Side chains at the interface of a minibinder and an anti-sigma factor antagonist

The starting design was a 78-residue minibinder that laid its second and third helices against a mostly helical surface of its target, an anti-sigma factor antagonist from Streptosporangiales. Nothing here was measured, and all structures and binding effects were computed predictions.

Target sequence: MPGKPADRHGAQVVRVGNRLDAGTVEDVRPRLHEAVDHGRGDLVVDLVELEMIDATGLGVLVGTHRRATDAGRRLVLRNVPPRIMRILAVTRLSRVLAVESTSAFVA

Starting design: MTVTFETVEELIAFAEGVLARPLSVSREYTELVTAAANGAFKFLLENADAPEETVDTAAEYFLRLFRRMDDIYNLANQ

Binder F41 and F66 rested on a largely nonpolar patch around target A55 and L58, while binder L44 and F62 leaned on target T91. Around this core, binder D56 formed salt bridges with target R92 and R95, and binder D70 and D71 with target R66. Each mutant was built on the running best, initially this design, and replacement positions always refer to the binder.

The first mutant combined D to Y at position 56 with A to H at position 59. The aspartate had paired with target R92 and R95, and the alanine had touched R92. Predicted binding was weaker than for the running best. The tyrosine found no steady partner, the histidine hydrogen-bonded to the backbone of target R92, and binder R67 came near the like charge of target R66. The cost could not be assigned to either replacement.

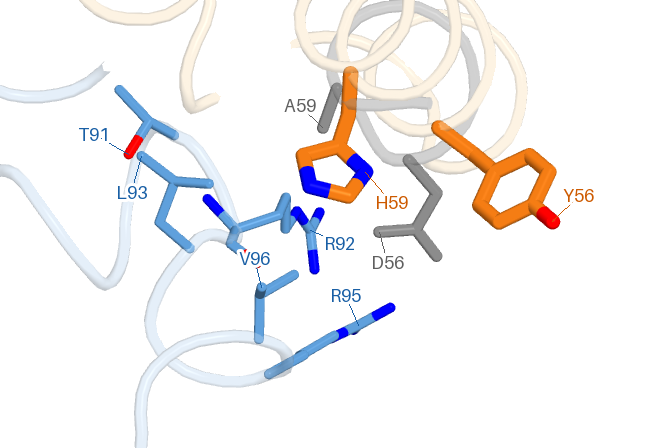
D to Y at position 56 and A to H at position 59, with old side chains gray, new ones orange, and target residues, including R92 and R95, blue. In every panel, a dashed line is a polar contact in that particular model; the text counts only contacts that most of the models share.

L to W at position 44 replaced a leucine that lay against target T91. Predicted affinity was compromised. The tryptophan touched target V90 and T91 and hydrogen-bonded to the V90 backbone. These added contacts did not explain the loss, though the ring may have been too bulky for the site.

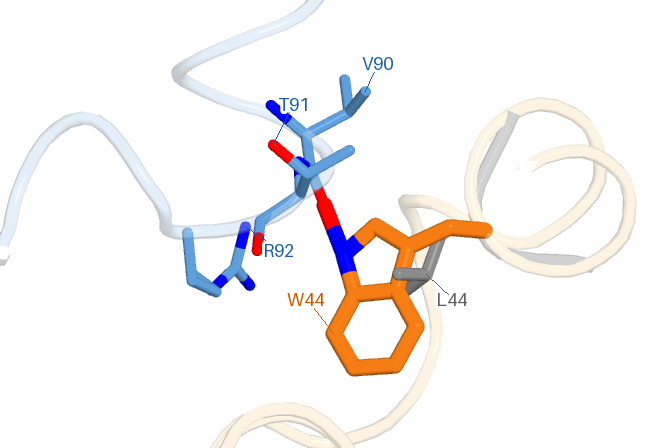
L to W at position 44, beside target V90 and T91.

R to E at position 67 reversed the charge of a residue that had only grazed target R66. Relative to the running best, it was predicted to favor complex formation and was carried forward. The glutamate lay against target R66 and made a backbone hydrogen bond to it, while binder D70 reached target G63. Removing a positive charge beside an arginine probably relieved repulsion.

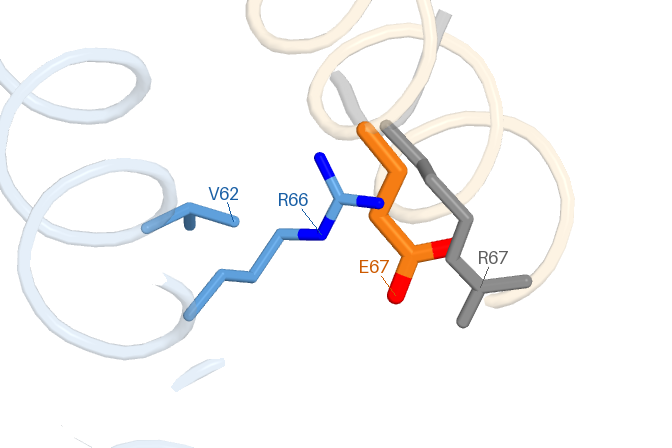
R to E at position 67, beside target V62 and R66.

Y to V at position 73 removed a ring resting on target R29 and H33. This made for a worse predicted binder. Valine reached only R29, and was probably too short to offer anything in place of the lost contact.

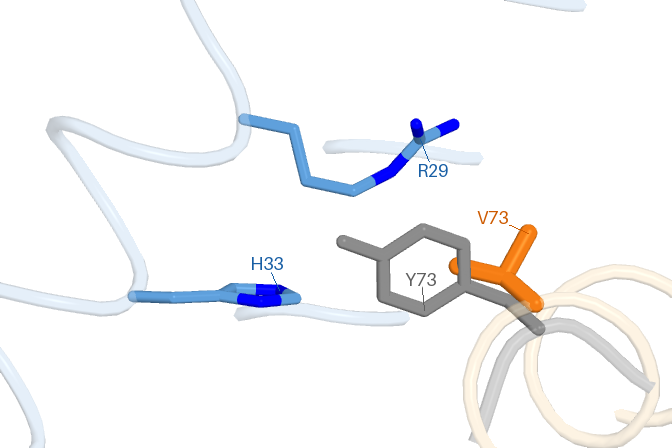
Y to V at position 73, with target R29 and H33.

L to P at position 44 again replaced the leucine on target T91. Computed binding was far weaker. Proline touched target V90 instead, and binder L45 took over the contact that binder A48 had made with V90. Lacking a backbone amide hydrogen, proline probably disturbed the binder's second helix.

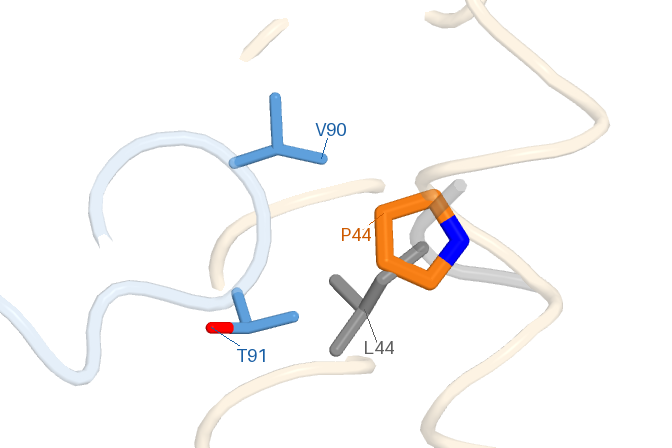
L to P at position 44, with target V90 and T91.

The next mutant paired F to V at position 41 with F to Y at position 62. The first ring had spanned target D54, A55, L58, I87 and T91, and the second had touched T91 and L93. Predicted affinity was severely compromised. Valine kept only target A55 and L58, while tyrosine added hydrogen bonds to T91. Lost nonpolar packing was a plausible cause, but burying a hydroxyl could also have contributed.

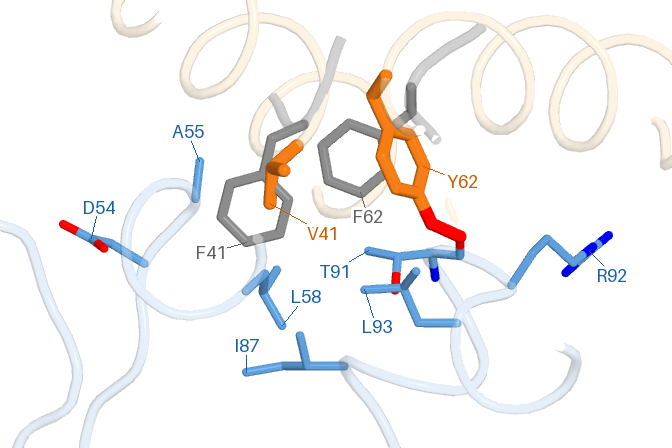
F to V at position 41 and F to Y at position 62, with target A55, L58, I87, T91 and L93.

F to Y at position 43 came with V to L at position 55. The phenylalanine had no lasting target contact, and the valine lay against target R92. The pair was predicted to leave complex formation about the same and was not kept. Tyrosine stayed off the target and leucine still met R92, as might be expected of conservative replacements.

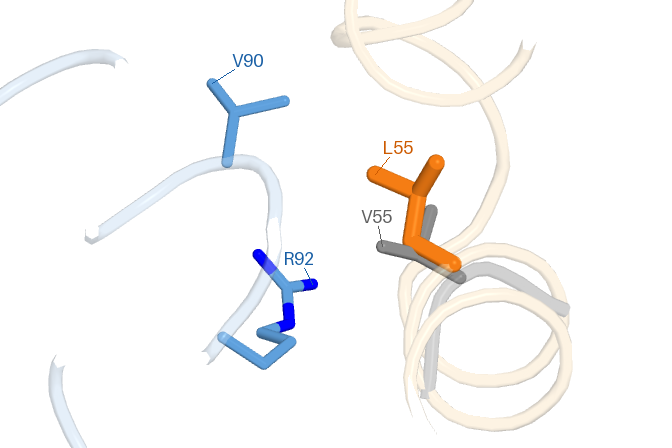
V to L at position 55, with target V90 and R92.

V to Y at position 55 put a ring where valine had touched target R92. The model made this a worse binder. Tyrosine retained that contact, touched target V90 and hydrogen-bonded to its backbone, but binder A48 lost its hold on V90. The ring may have crowded out that binder loop.

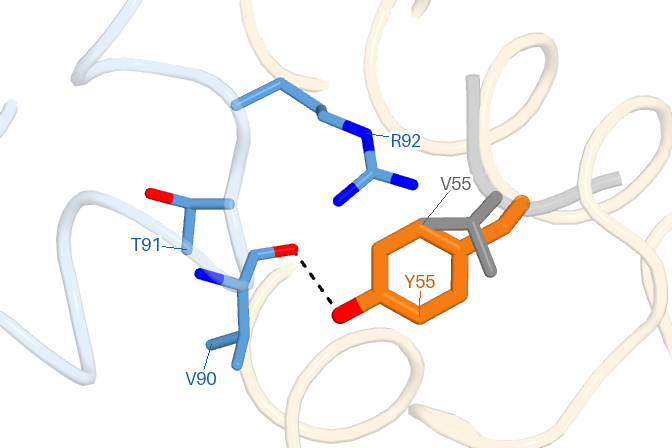
V to Y at position 55, with target V90, T91 and R92.

D to Y at position 56 was then tried alone, removing the salt bridges to target R92 and R95. Predicted binding was roughly equivalent, and the aspartate stayed. Tyrosine met target V90 in a shifted pose, where binder F41 left target A55, L58 and T91 for I53. The salt bridges thus seemed dispensable here, although the shift complicated the comparison.

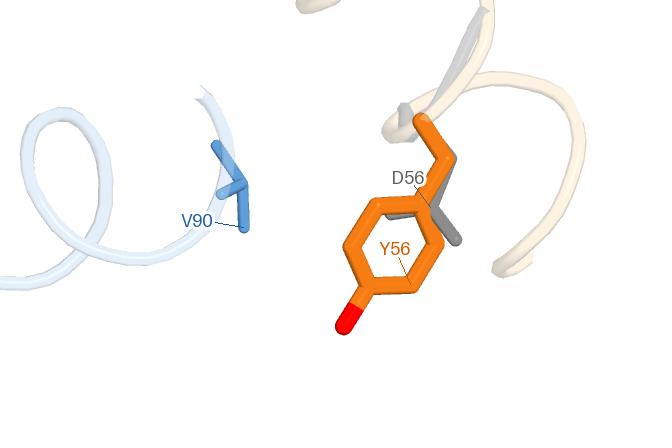
D to Y at position 56, near target V90, with the old binder laid onto the new pose.

D to G at position 71 removed a side chain that formed a salt bridge with target R66. Computed affinity fell sharply. Glycine made no steady contact, and binder E67 lost its backbone hydrogen bond to that arginine. Both the missing charge pair and glycine's tendency to loosen helices probably mattered.

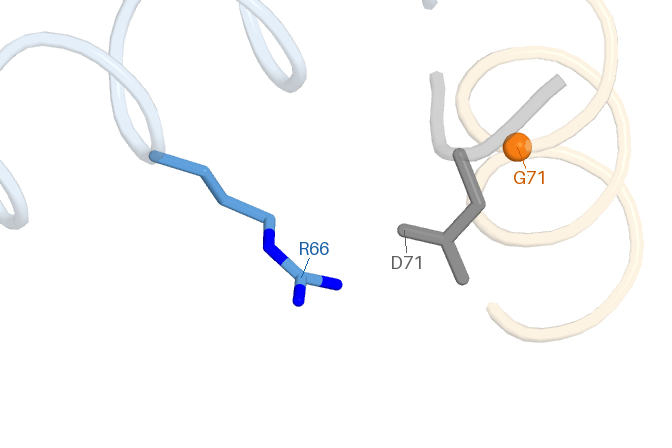
D to G at position 71, with target R66.

N to L at position 38 accompanied V to W at position 55. The asparagine had skimmed target A55, and the valine had rested on target R92. Together they were predicted to strongly disfavor complex formation. Leucine settled on target A55, while tryptophan gave up R92 for a hydrogen bond to the backbone of target V90. The earlier tyrosine suggested that bulk at position 55 was a problem, but neither replacement was isolated.

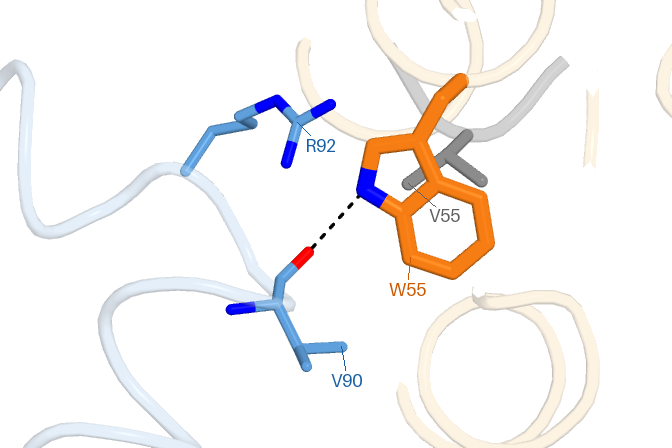
V to W at position 55, with target V90 and R92.

N to K at position 38 accompanied F to L at position 66. The asparagine had skimmed target A55, and the ring had covered target A55, L58, G59 and V62. This made for a better predicted binder, which became the running best. Lysine only brushed target A55 and T56, and leucine sat on target L58 and G59. A smaller side chain may have fitted that helix face better, or lysine may have complemented nearby target D54. The contacts did not settle which replacement helped.

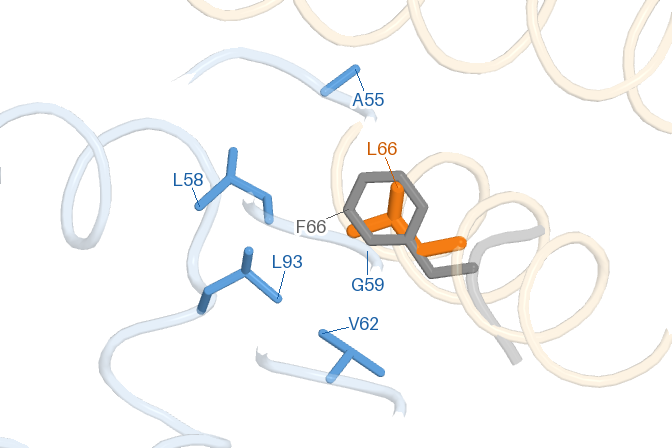
F to L at position 66, with target A55, L58, G59 and V62.

L to I at position 66 reshaped the side chain on target L58 and G59. Modelled binding was about equivalent, so leucine stayed. Isoleucine also reached target V62 and L93, but touching more residues brought no clear gain.

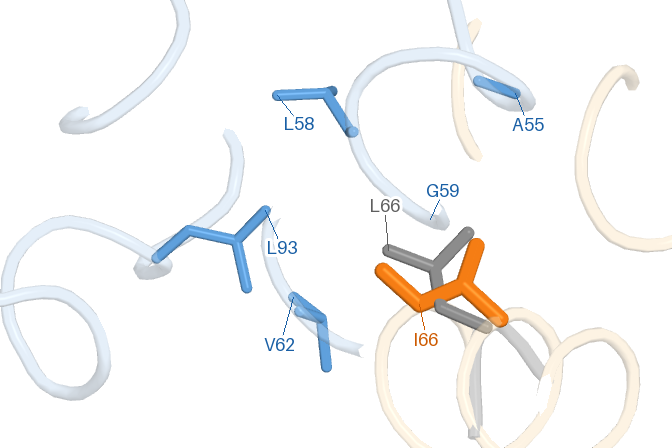
L to I at position 66, with target L58, G59, V62 and L93.

Y to E at position 73 replaced the ring on target R29 and H33 with an acid. Predicted affinity was essentially unaltered, and tyrosine was retained. Glutamate lost H33 but formed a salt bridge with R29, which probably compensated in a way that valine could not.

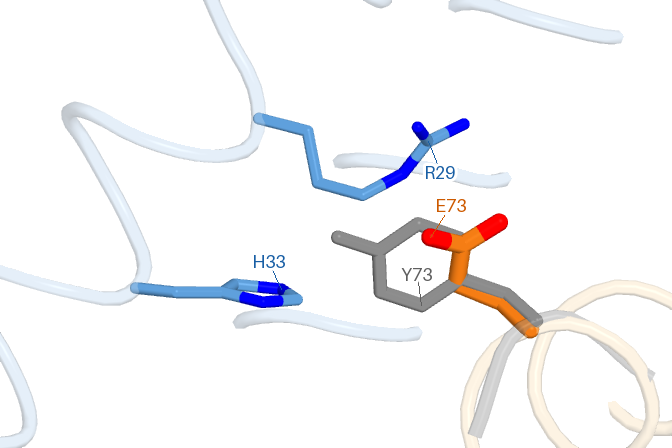
Y to E at position 73, with target R29 and H33.

F to Y at position 41 was combined with L to F at position 66. The old ring had touched target D54, A55, L58, I87 and T91, and the leucine L58 and G59. The pair was predicted to disfavor complex formation. Tyrosine lost target D54, the restored phenylalanine regained A55 and V62, and binder F62 moved from target A55 and L58 to L93. The larger side chains may have competed for one patch.

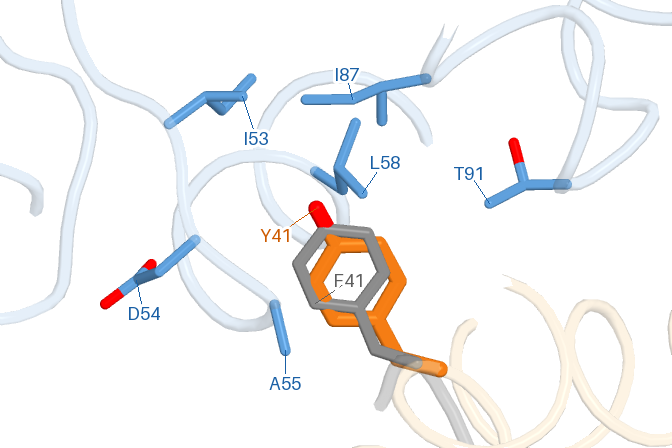
F to Y at position 41, with target D54, A55, L58, I87 and T91.

E to L at position 67 removed the acid lying against target R66. The model gave an essentially unchanged binder, and glutamate stayed. Leucine preserved the packing and backbone hydrogen bond and also touched target V62. This suggested that the earlier gain here came mainly from removing arginine.

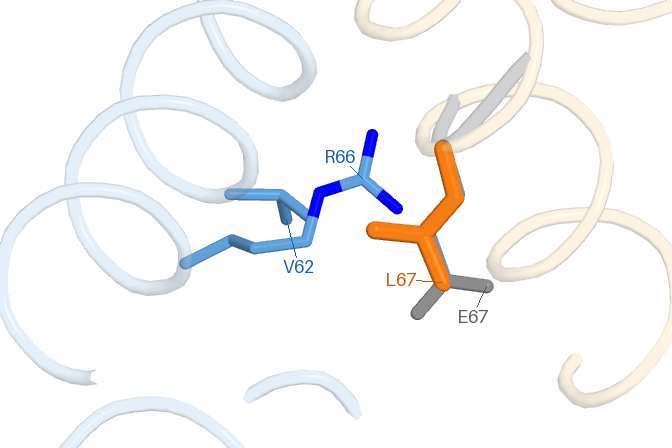
E to L at position 67, with target V62 and R66.

L to V at position 66 shortened the side chain on target L58 and G59. Predicted binding was about equal to that of the running best, which stood. Valine touched target G59 and V62, so the site seemed to accept several aliphatic shapes.

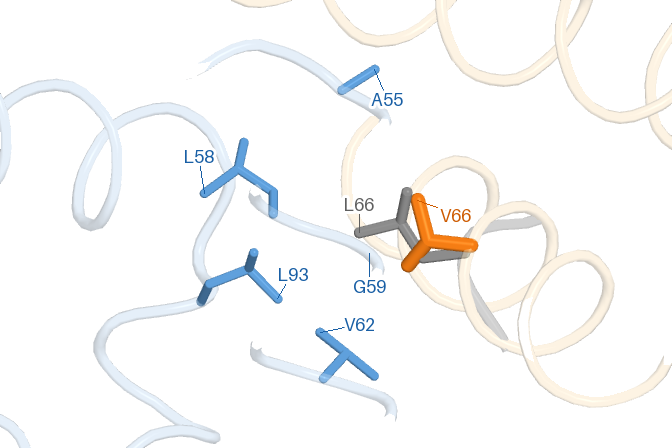
L to V at position 66, with target L58, G59 and V62.

L to M at position 44 and E to D at position 67 changed residues resting on target T91 and R66, respectively. Computed affinity was largely unaltered, and neither was kept. Methionine held T91, and aspartate added a salt bridge to R66. That arginine already had acidic partners, so another may have offered little.

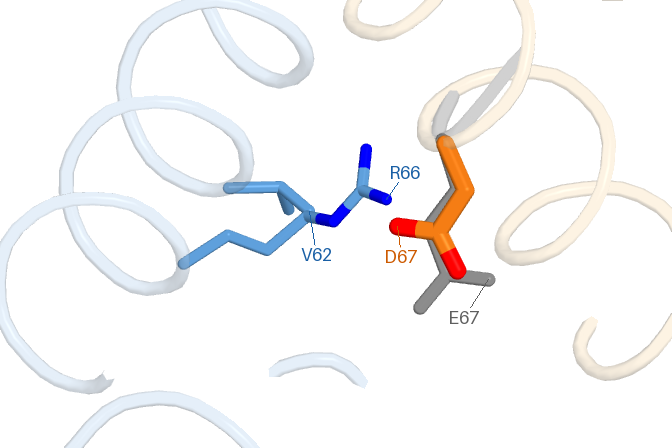
E to D at position 67, with target V62 and R66.

A to I at position 37 came with E to P at position 67. The alanine had grazed target A55, and the glutamate had lain against target R66 with a backbone hydrogen bond. The pair was predicted to disfavor complex formation. Isoleucine still hardly reached A55, while proline touched R66 without the hydrogen bond. Binder F62 and L63 also slipped off target A55 and V62, respectively. Proline may have distorted the third helix, though its effect was not isolated.

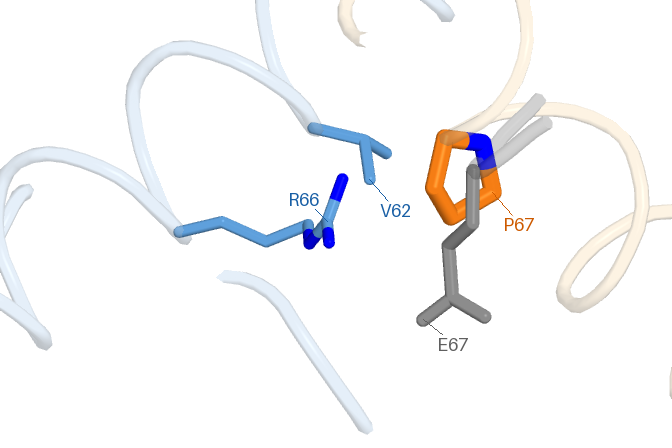
E to P at position 67, with target V62 and R66.

The best design of the series carried N to K at position 38, F to L at position 66 and R to E at position 67. It was predicted to bind far better than the start, and its interface was modelled with confidence.

Final design: MTVTFETVEELIAFAEGVLARPLSVSREYTELVTAAAKGAFKFLLENADAPEETVDTAAEYFLRLLERMDDIYNLANQ

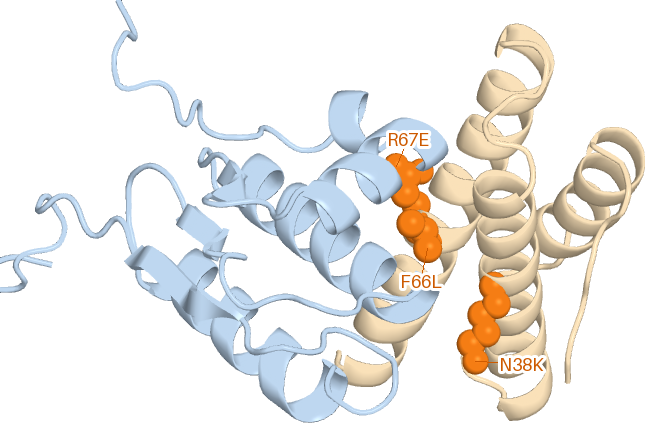
The whole final complex, with the target pale blue, the binder pale orange, and side chains differing from the start as orange spheres.

Overall, the predictions favored a nonpolar core with acidic residues beside it. Phenylalanines at binder positions 41 and 62 covered target A55, L58 and T91, and leucine, isoleucine or valine served at position 66. Positions 44 and 55 suited moderate nonpolar side chains, such as leucine or methionine at the first and valine or leucine at the second. Near target R66, the predictions favored aspartate at position 71, alongside the untested aspartate at position 70, and an acid or leucine at position 67. Position 73 suited tyrosine or glutamate facing target R29. The predictions argued against arginine at position 67, large rings at positions 44 and 55, valine at position 73, and proline or glycine at the helical contact sites tried.